Interviewer: The target is a DUF1127 domain-containing protein from Rhodobacterales.

Target sequence: MSDETPTGTTHVTVQDIRAARYCLPGVRPWFRRHGLDWQAFLDHGLPAETLRATGDALVEPVIAKAEERAQADRETEALHERR

Starting minibinder: MLRAYRRGIRVARRSPSRRLRRIADRMERVLRAGDASDEELFNVVIDALIAVKQLLRAAREAGSPSAEDYDRIKRQLSNIFDQMSSDHERRHAA

Designer: All structures and binding effects here are computed, not measured.

Interviewer: How would binding shift if the binder took on F42M/I46A?

Designer: It would probably strengthen greatly. On binder helix 3, M42 keeps the phenylalanine's contact with target P25 but loses L24, while A46 trades target V14 and L24 for R18. Binder F81 now reaches L24, E39 meets P25, and R57 pairs with target D73, though K74 loses target D43. Less bulk may let the helices settle better, but neither mutation can be credited alone. This becomes the parent sequence.

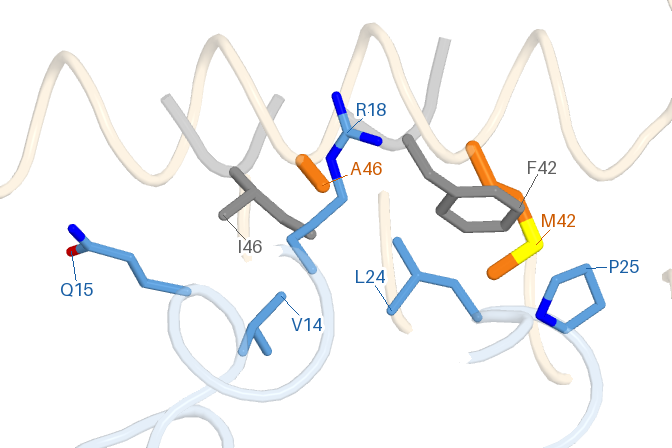
F42M/I46A near target V14, Q15, R18, L24 and P25, with old side chains gray, new ones orange and target residues blue. The close-ups each come from a single predicted structure, whose polar contacts are dashed; a bond that most other predictions lack is treated as absent in the text.

Interviewer: Is A46D/F81M likely to strengthen binding?

Designer: No, it probably weakens it severely. In the parent sequence, A46 rests against target R18, and F81, on helix 4, against target L24, W38 and L42. The variant cannot be placed reliably, so I can only infer that a confined charge, the lost aromatic ring or both are costly.

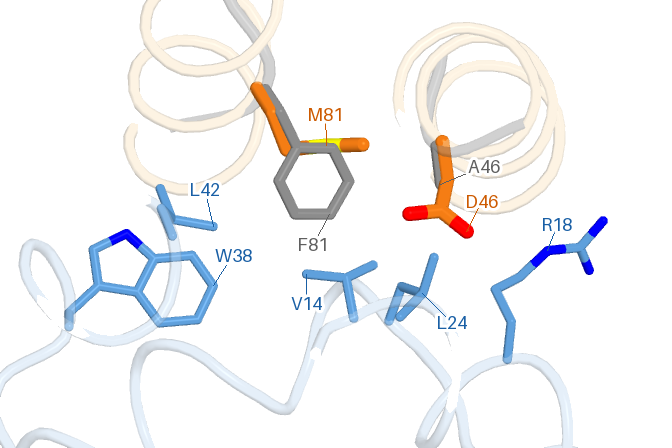
A46D/F81M laid onto the parent pose, with target V14, R18, L24, W38 and L42.

Interviewer: What is the expected effect of R57L/E89W?

Designer: Binding is expected to diminish sharply. Binder R57 forms a salt bridge with target D73, and E89 with target R28 and R32. Neither replacement carries the charge for those pairings, a plausible cause, although the variant's pose is uncertain.

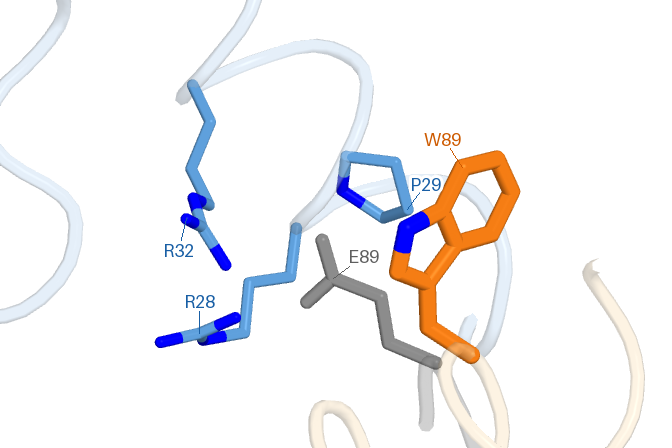
E89W with target R28, P29 and R32.

Interviewer: Is D82N/S86D worth making?

Designer: Not for binding; little change is expected. On helix 4, N82 keeps the hydrogen bonds to target W38 and Q39, and a backbone hydrogen bond replaces the salt bridge to R28. Binder D86 pairs with R28, which serine only grazed, perhaps compensating. Binder E89 loses R28, while R57 and F81 lose target D73 and L42 respectively. The parent sequence stays.

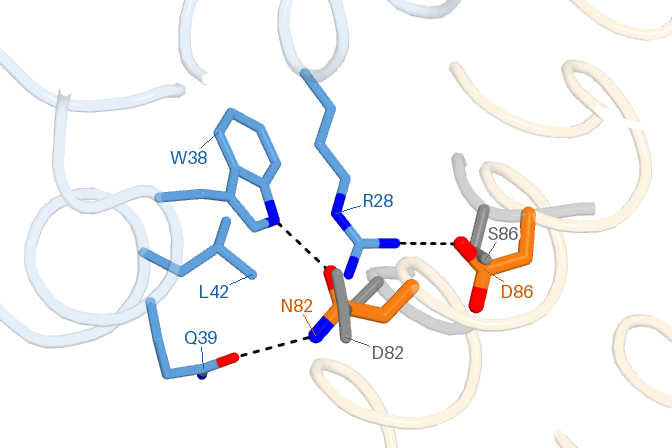
D82N/S86D with target R28, W38, Q39 and L42.

Interviewer: Should I expect H88I/E89F to leave binding intact, or change it?

Designer: Expect a large change for the worse. Binder H88 normally lies against target P25, and E89 pairs with target R28 and R32. There is no dependable pose to inspect, but removing the acid beside those arginines is a likely liability.

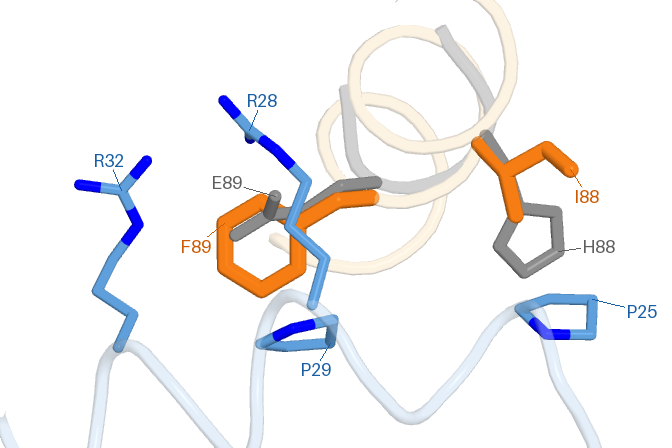
H88I/E89F laid onto the parent pose, with target P25, R28, P29 and R32.

Interviewer: How would binding shift with A46G/K53F?

Designer: It would likely weaken a great deal. On helix 3, A46 contacts target R18, and K53 brushes target L42. Glycine can destabilize a helix and phenylalanine adds a rigid ring, but the variant's placement is too uncertain to show whether either matters.

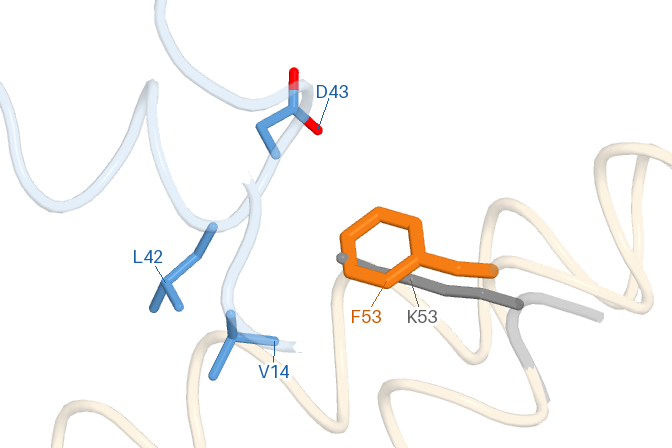
K53F with target V14, L42 and D43.

Interviewer: Is F81L/S86F likely to strengthen binding?

Designer: No, it is probably neutral. Binder L81 keeps target L42 but no longer reaches L24 or W38, while F86 lies against target R28, which serine hardly reached. The gain may offset the loss. Neither mutation is kept.

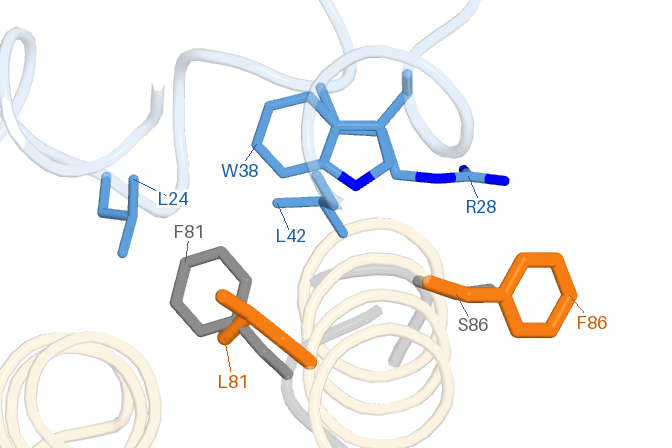
F81L/S86F with target L24, R28, W38 and L42.

Interviewer: What effect is expected from R57K/E61R?

Designer: It is expected to enhance binding. On helix 3, K57 preserves the salt bridge to target D73. Binder E61 had no stable partner, whereas R61 pairs with target E77 and touches H80. Positive charge seems to suit this acidic stretch, although the round does not separate the mutations. Both join the parent sequence.

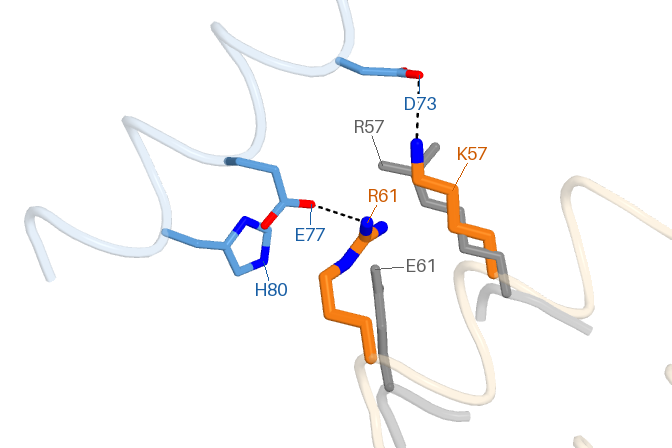
R57K/E61R with target D73, E77 and H80.

Interviewer: Would E39W/K53L be worth it?

Designer: Probably not; binding is predicted to fall steeply. On helix 3, W39 extends glutamate's contact with target P25 to C23 and G26, and L53 sits more fully against target L42. But the pose shifts: binder M42, N43 and F81 lose target L24, R18 and L42 respectively. That may outweigh new polar links from binder K74 and S78 to target D43 and Q39.

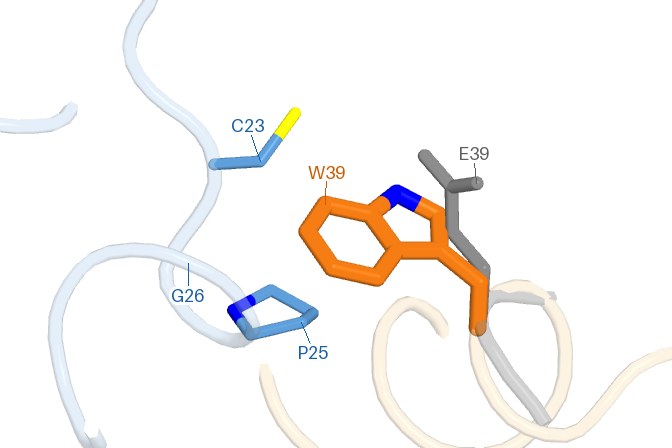
E39W with target C23, P25 and G26, the old binder laid onto the new pose.

Interviewer: Would K74R/S78I leave binding intact, or change it?

Designer: Change it for the better, the prediction says. On helix 4, K74 had no consistent partner, and S78 only skimmed target L42. Now R74 forms a salt bridge with target D43, and I78 nestles against L42 and D43. Binder A46 also regains target R18. Arginine's reach and isoleucine's nonpolar surface may both help, and both enter the parent sequence.

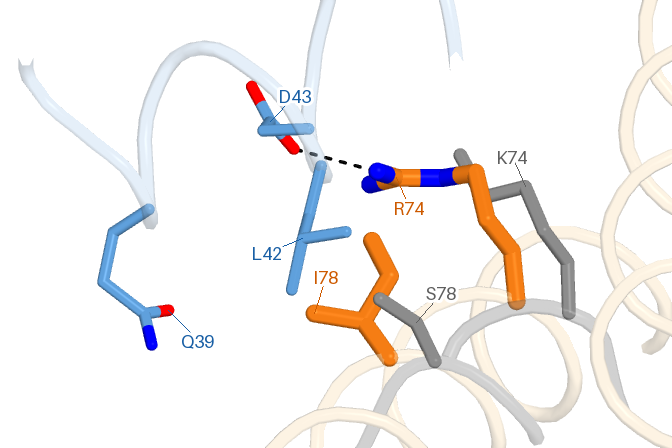
K74R/S78I with target Q39, L42 and D43.

Interviewer: How would binding respond to E39L/E89D?

Designer: It would likely weaken sharply. Binder L39 keeps target P25 and adds C23. Binder D89 retains target R28 and P29 but loses the salt bridge to R32, which suggests aspartate is too short. Removing the charge at binder position 39 could also contribute.

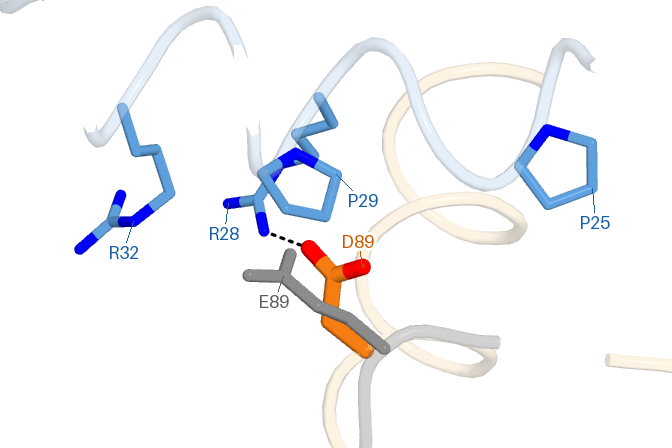
E89D with target P25, R28, P29 and R32.

Interviewer: Is I50D/H88E likely to improve binding?

Designer: No, it probably weakens it greatly. Binder D50, on helix 3, still touches target Q15, and E88 keeps target P25 while adding a hydrogen bond to the G26 backbone. These contacts don't explain the drop. The cost of partly burying new charges is one possibility.

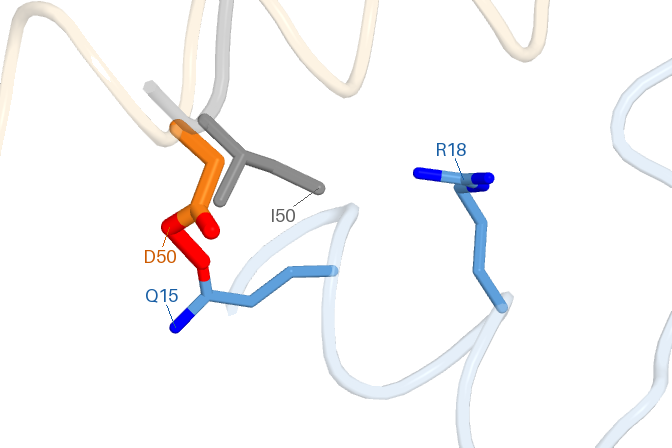
I50D with target Q15 and R18.

Interviewer: What is the expected effect of R7E/H88S?

Designer: Essentially none is expected. Binder position 7, on helix 1, has no lasting target contact either way. S88 gives up most of histidine's contact with target P25, while binder F81 gains target V14. The histidine therefore looks dispensable, but the parent sequence is unchanged.

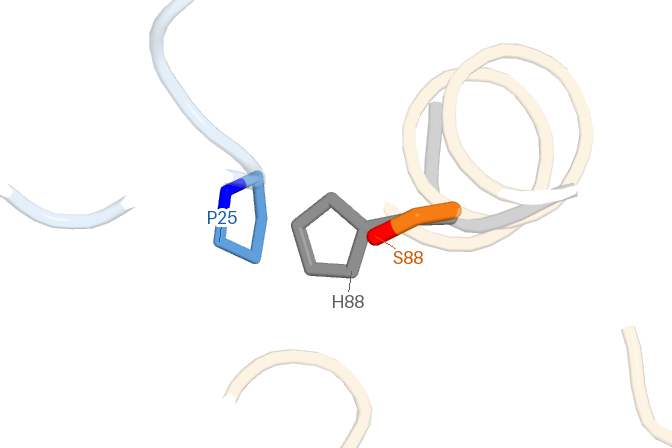
H88S with target P25.

Interviewer: What about I50W/F81L? Worth it?

Designer: Probably not; a large loss of binding is predicted. Binder W50 keeps target Q15 and adds R69, but L81 loses target L24 and W38, and A46 loses target R18. F81L was tolerated alongside S86F, so either tryptophan is too bulky here or the leucine needs compensation that it now lacks.

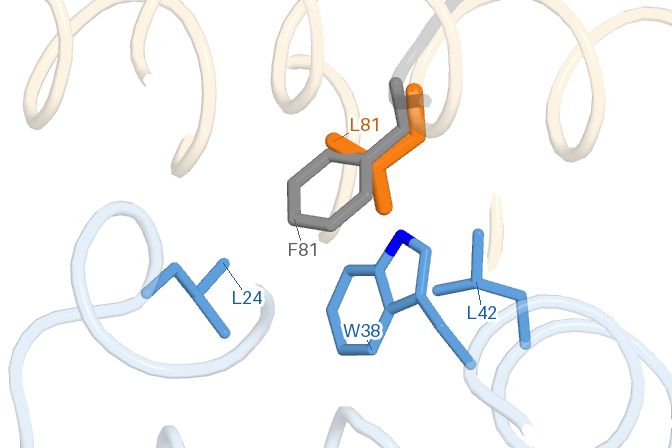
F81L with target L24, W38 and L42.

Interviewer: Should I expect D38Y/S85T to preserve binding, or change it?

Designer: Expect it to become much worse. On helix 3, Y38 loses aspartate's faint contact with target P25. On helix 4, T85 keeps target R28 and adds W38. These small differences don't account for the result, though a branched threonine may fit the helix less well.

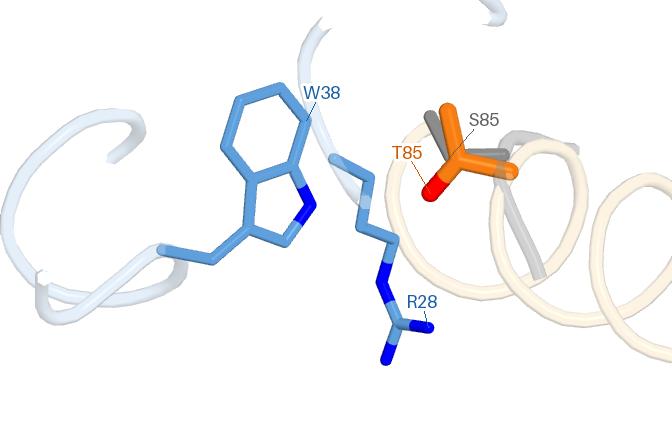
S85T with target R28 and W38.

Interviewer: How would binding shift with I78A/S85L?

Designer: It would likely weaken. Binder A78 loses target D43 and scarcely reaches L42, while L85 extends beyond target R28 to P25 and W38. Either the added contact fails to replace what isoleucine supplied, or leucine may itself crowd the site.

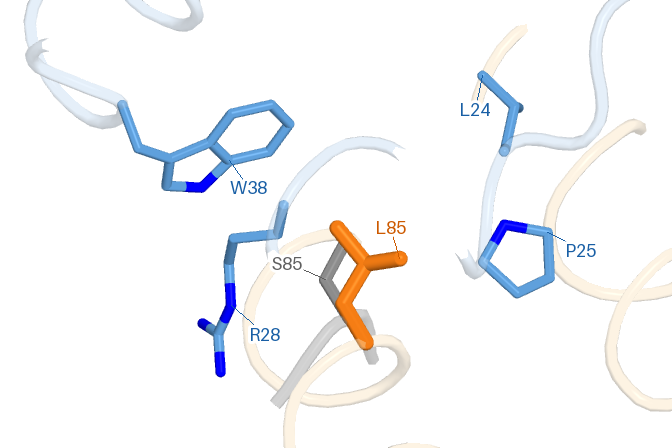
S85L with target L24, P25, R28 and W38.

Interviewer: Is I50L/E89V likely to strengthen binding?

Designer: No, it probably weakens it severely. Binder L50 keeps target Q15, but V89 holds only target P29, giving up the salt bridges to R28 and R32. Binder K57 also loses target D73. Lost charge pairing seems the simplest explanation, though I50L may share the cost.

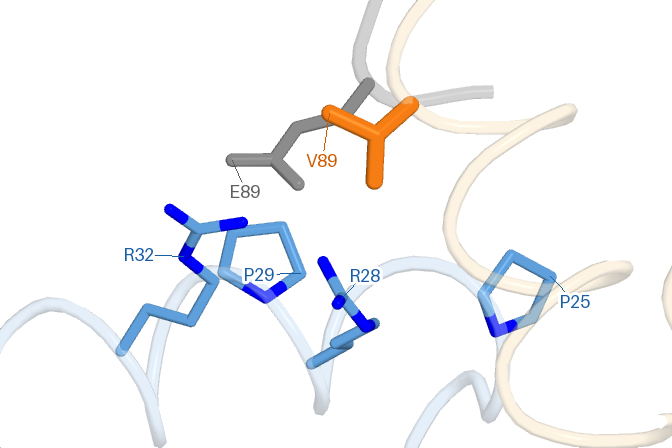
E89V with target P25, R28, P29 and R32.

Interviewer: What effect is expected from E39V/R74H?

Designer: Binding is expected to diminish greatly. Binder V39 still meets target P25. H74 touches target D43 without arginine's salt bridge, and binder K53 loses a hydrogen bond to the target L42 backbone. Histidine, shorter and mostly uncharged, may be a poor partner for D43, but losing binder E39 could matter too.

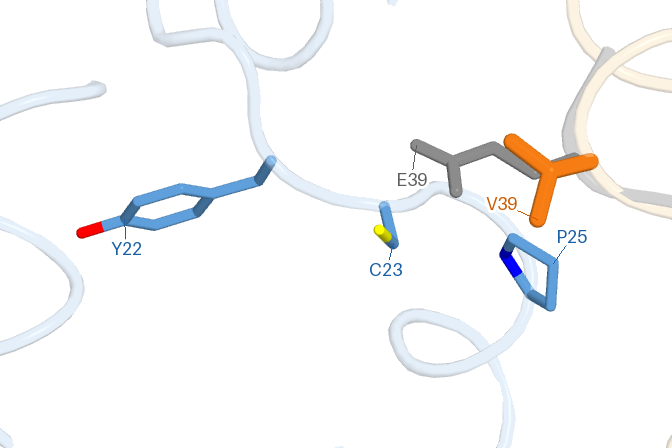
E39V with target Y22, C23 and P25.

Interviewer: Is I78Y/D82V worth making?

Designer: Probably not; binding is predicted to drop sharply. Binder I78 fits against target L42 and D43, while D82 pairs with target R28 and hydrogen-bonds to W38 and Q39. Tyrosine may be too large, and valine's side chain cannot make those polar links, but no trustworthy pose confirms either idea.

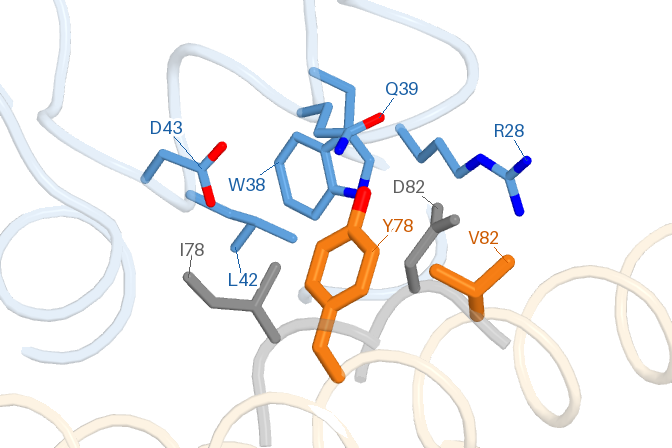
I78Y/D82V with target R28, W38, Q39, L42 and D43.

Interviewer: Which design comes out best overall?

Designer: The one carrying F42M/I46A/R57K/E61R/K74R/S78I. It is predicted to bind far better than the start, with a confidently modelled interface.

Its sequence: MLRAYRRGIRVARRSPSRRLRRIADRMERVLRAGDASDEELMNVVADALIAVKQLLKAARRAGSPSAEDYDRIRRQLINIFDQMSSDHERRHAA

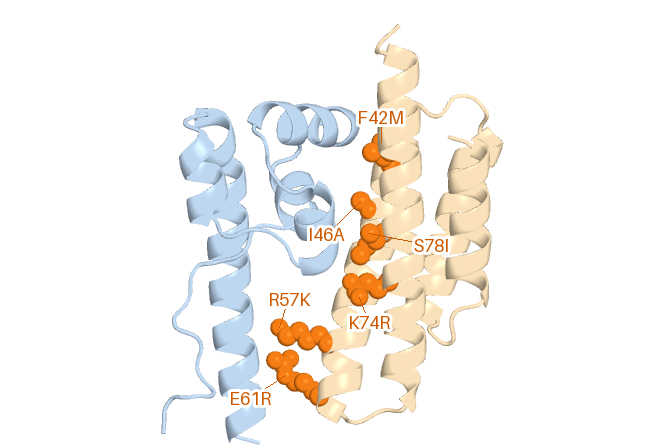
The whole final complex, with the target pale blue, the binder pale orange and side chains that differ from the start as orange spheres.

Interviewer: What does this target want from a binder?

Designer: The predictions favor matched charges along helices 3 and 4. Binder K57, R61 and R74 meet target D73, E77 and D43 respectively. Among the binder's acids, D47 meets target R18, D82 meets R28, and E89 is long enough to span R28 and R32.

They also favor well-sized nonpolar side chains: binder M42 against target L24 and P25, a small A46 by R18, I50 against Q15, I78 against L42, and F81 against L24, W38 and L42. Binder position 88 seems more flexible, and N82 and L81 are tolerated when position 86 gains contact with target R28.

Mutations came in pairs, so individual blame is uncertain. Still, every variant replacing binder E39, I50, K53, S85 or E89 is predicted to bind worse, often despite added contacts. The predictions also argue against glycine or aspartate at 46, alanine or tyrosine at 78, and trading salt bridges for nonpolar bulk.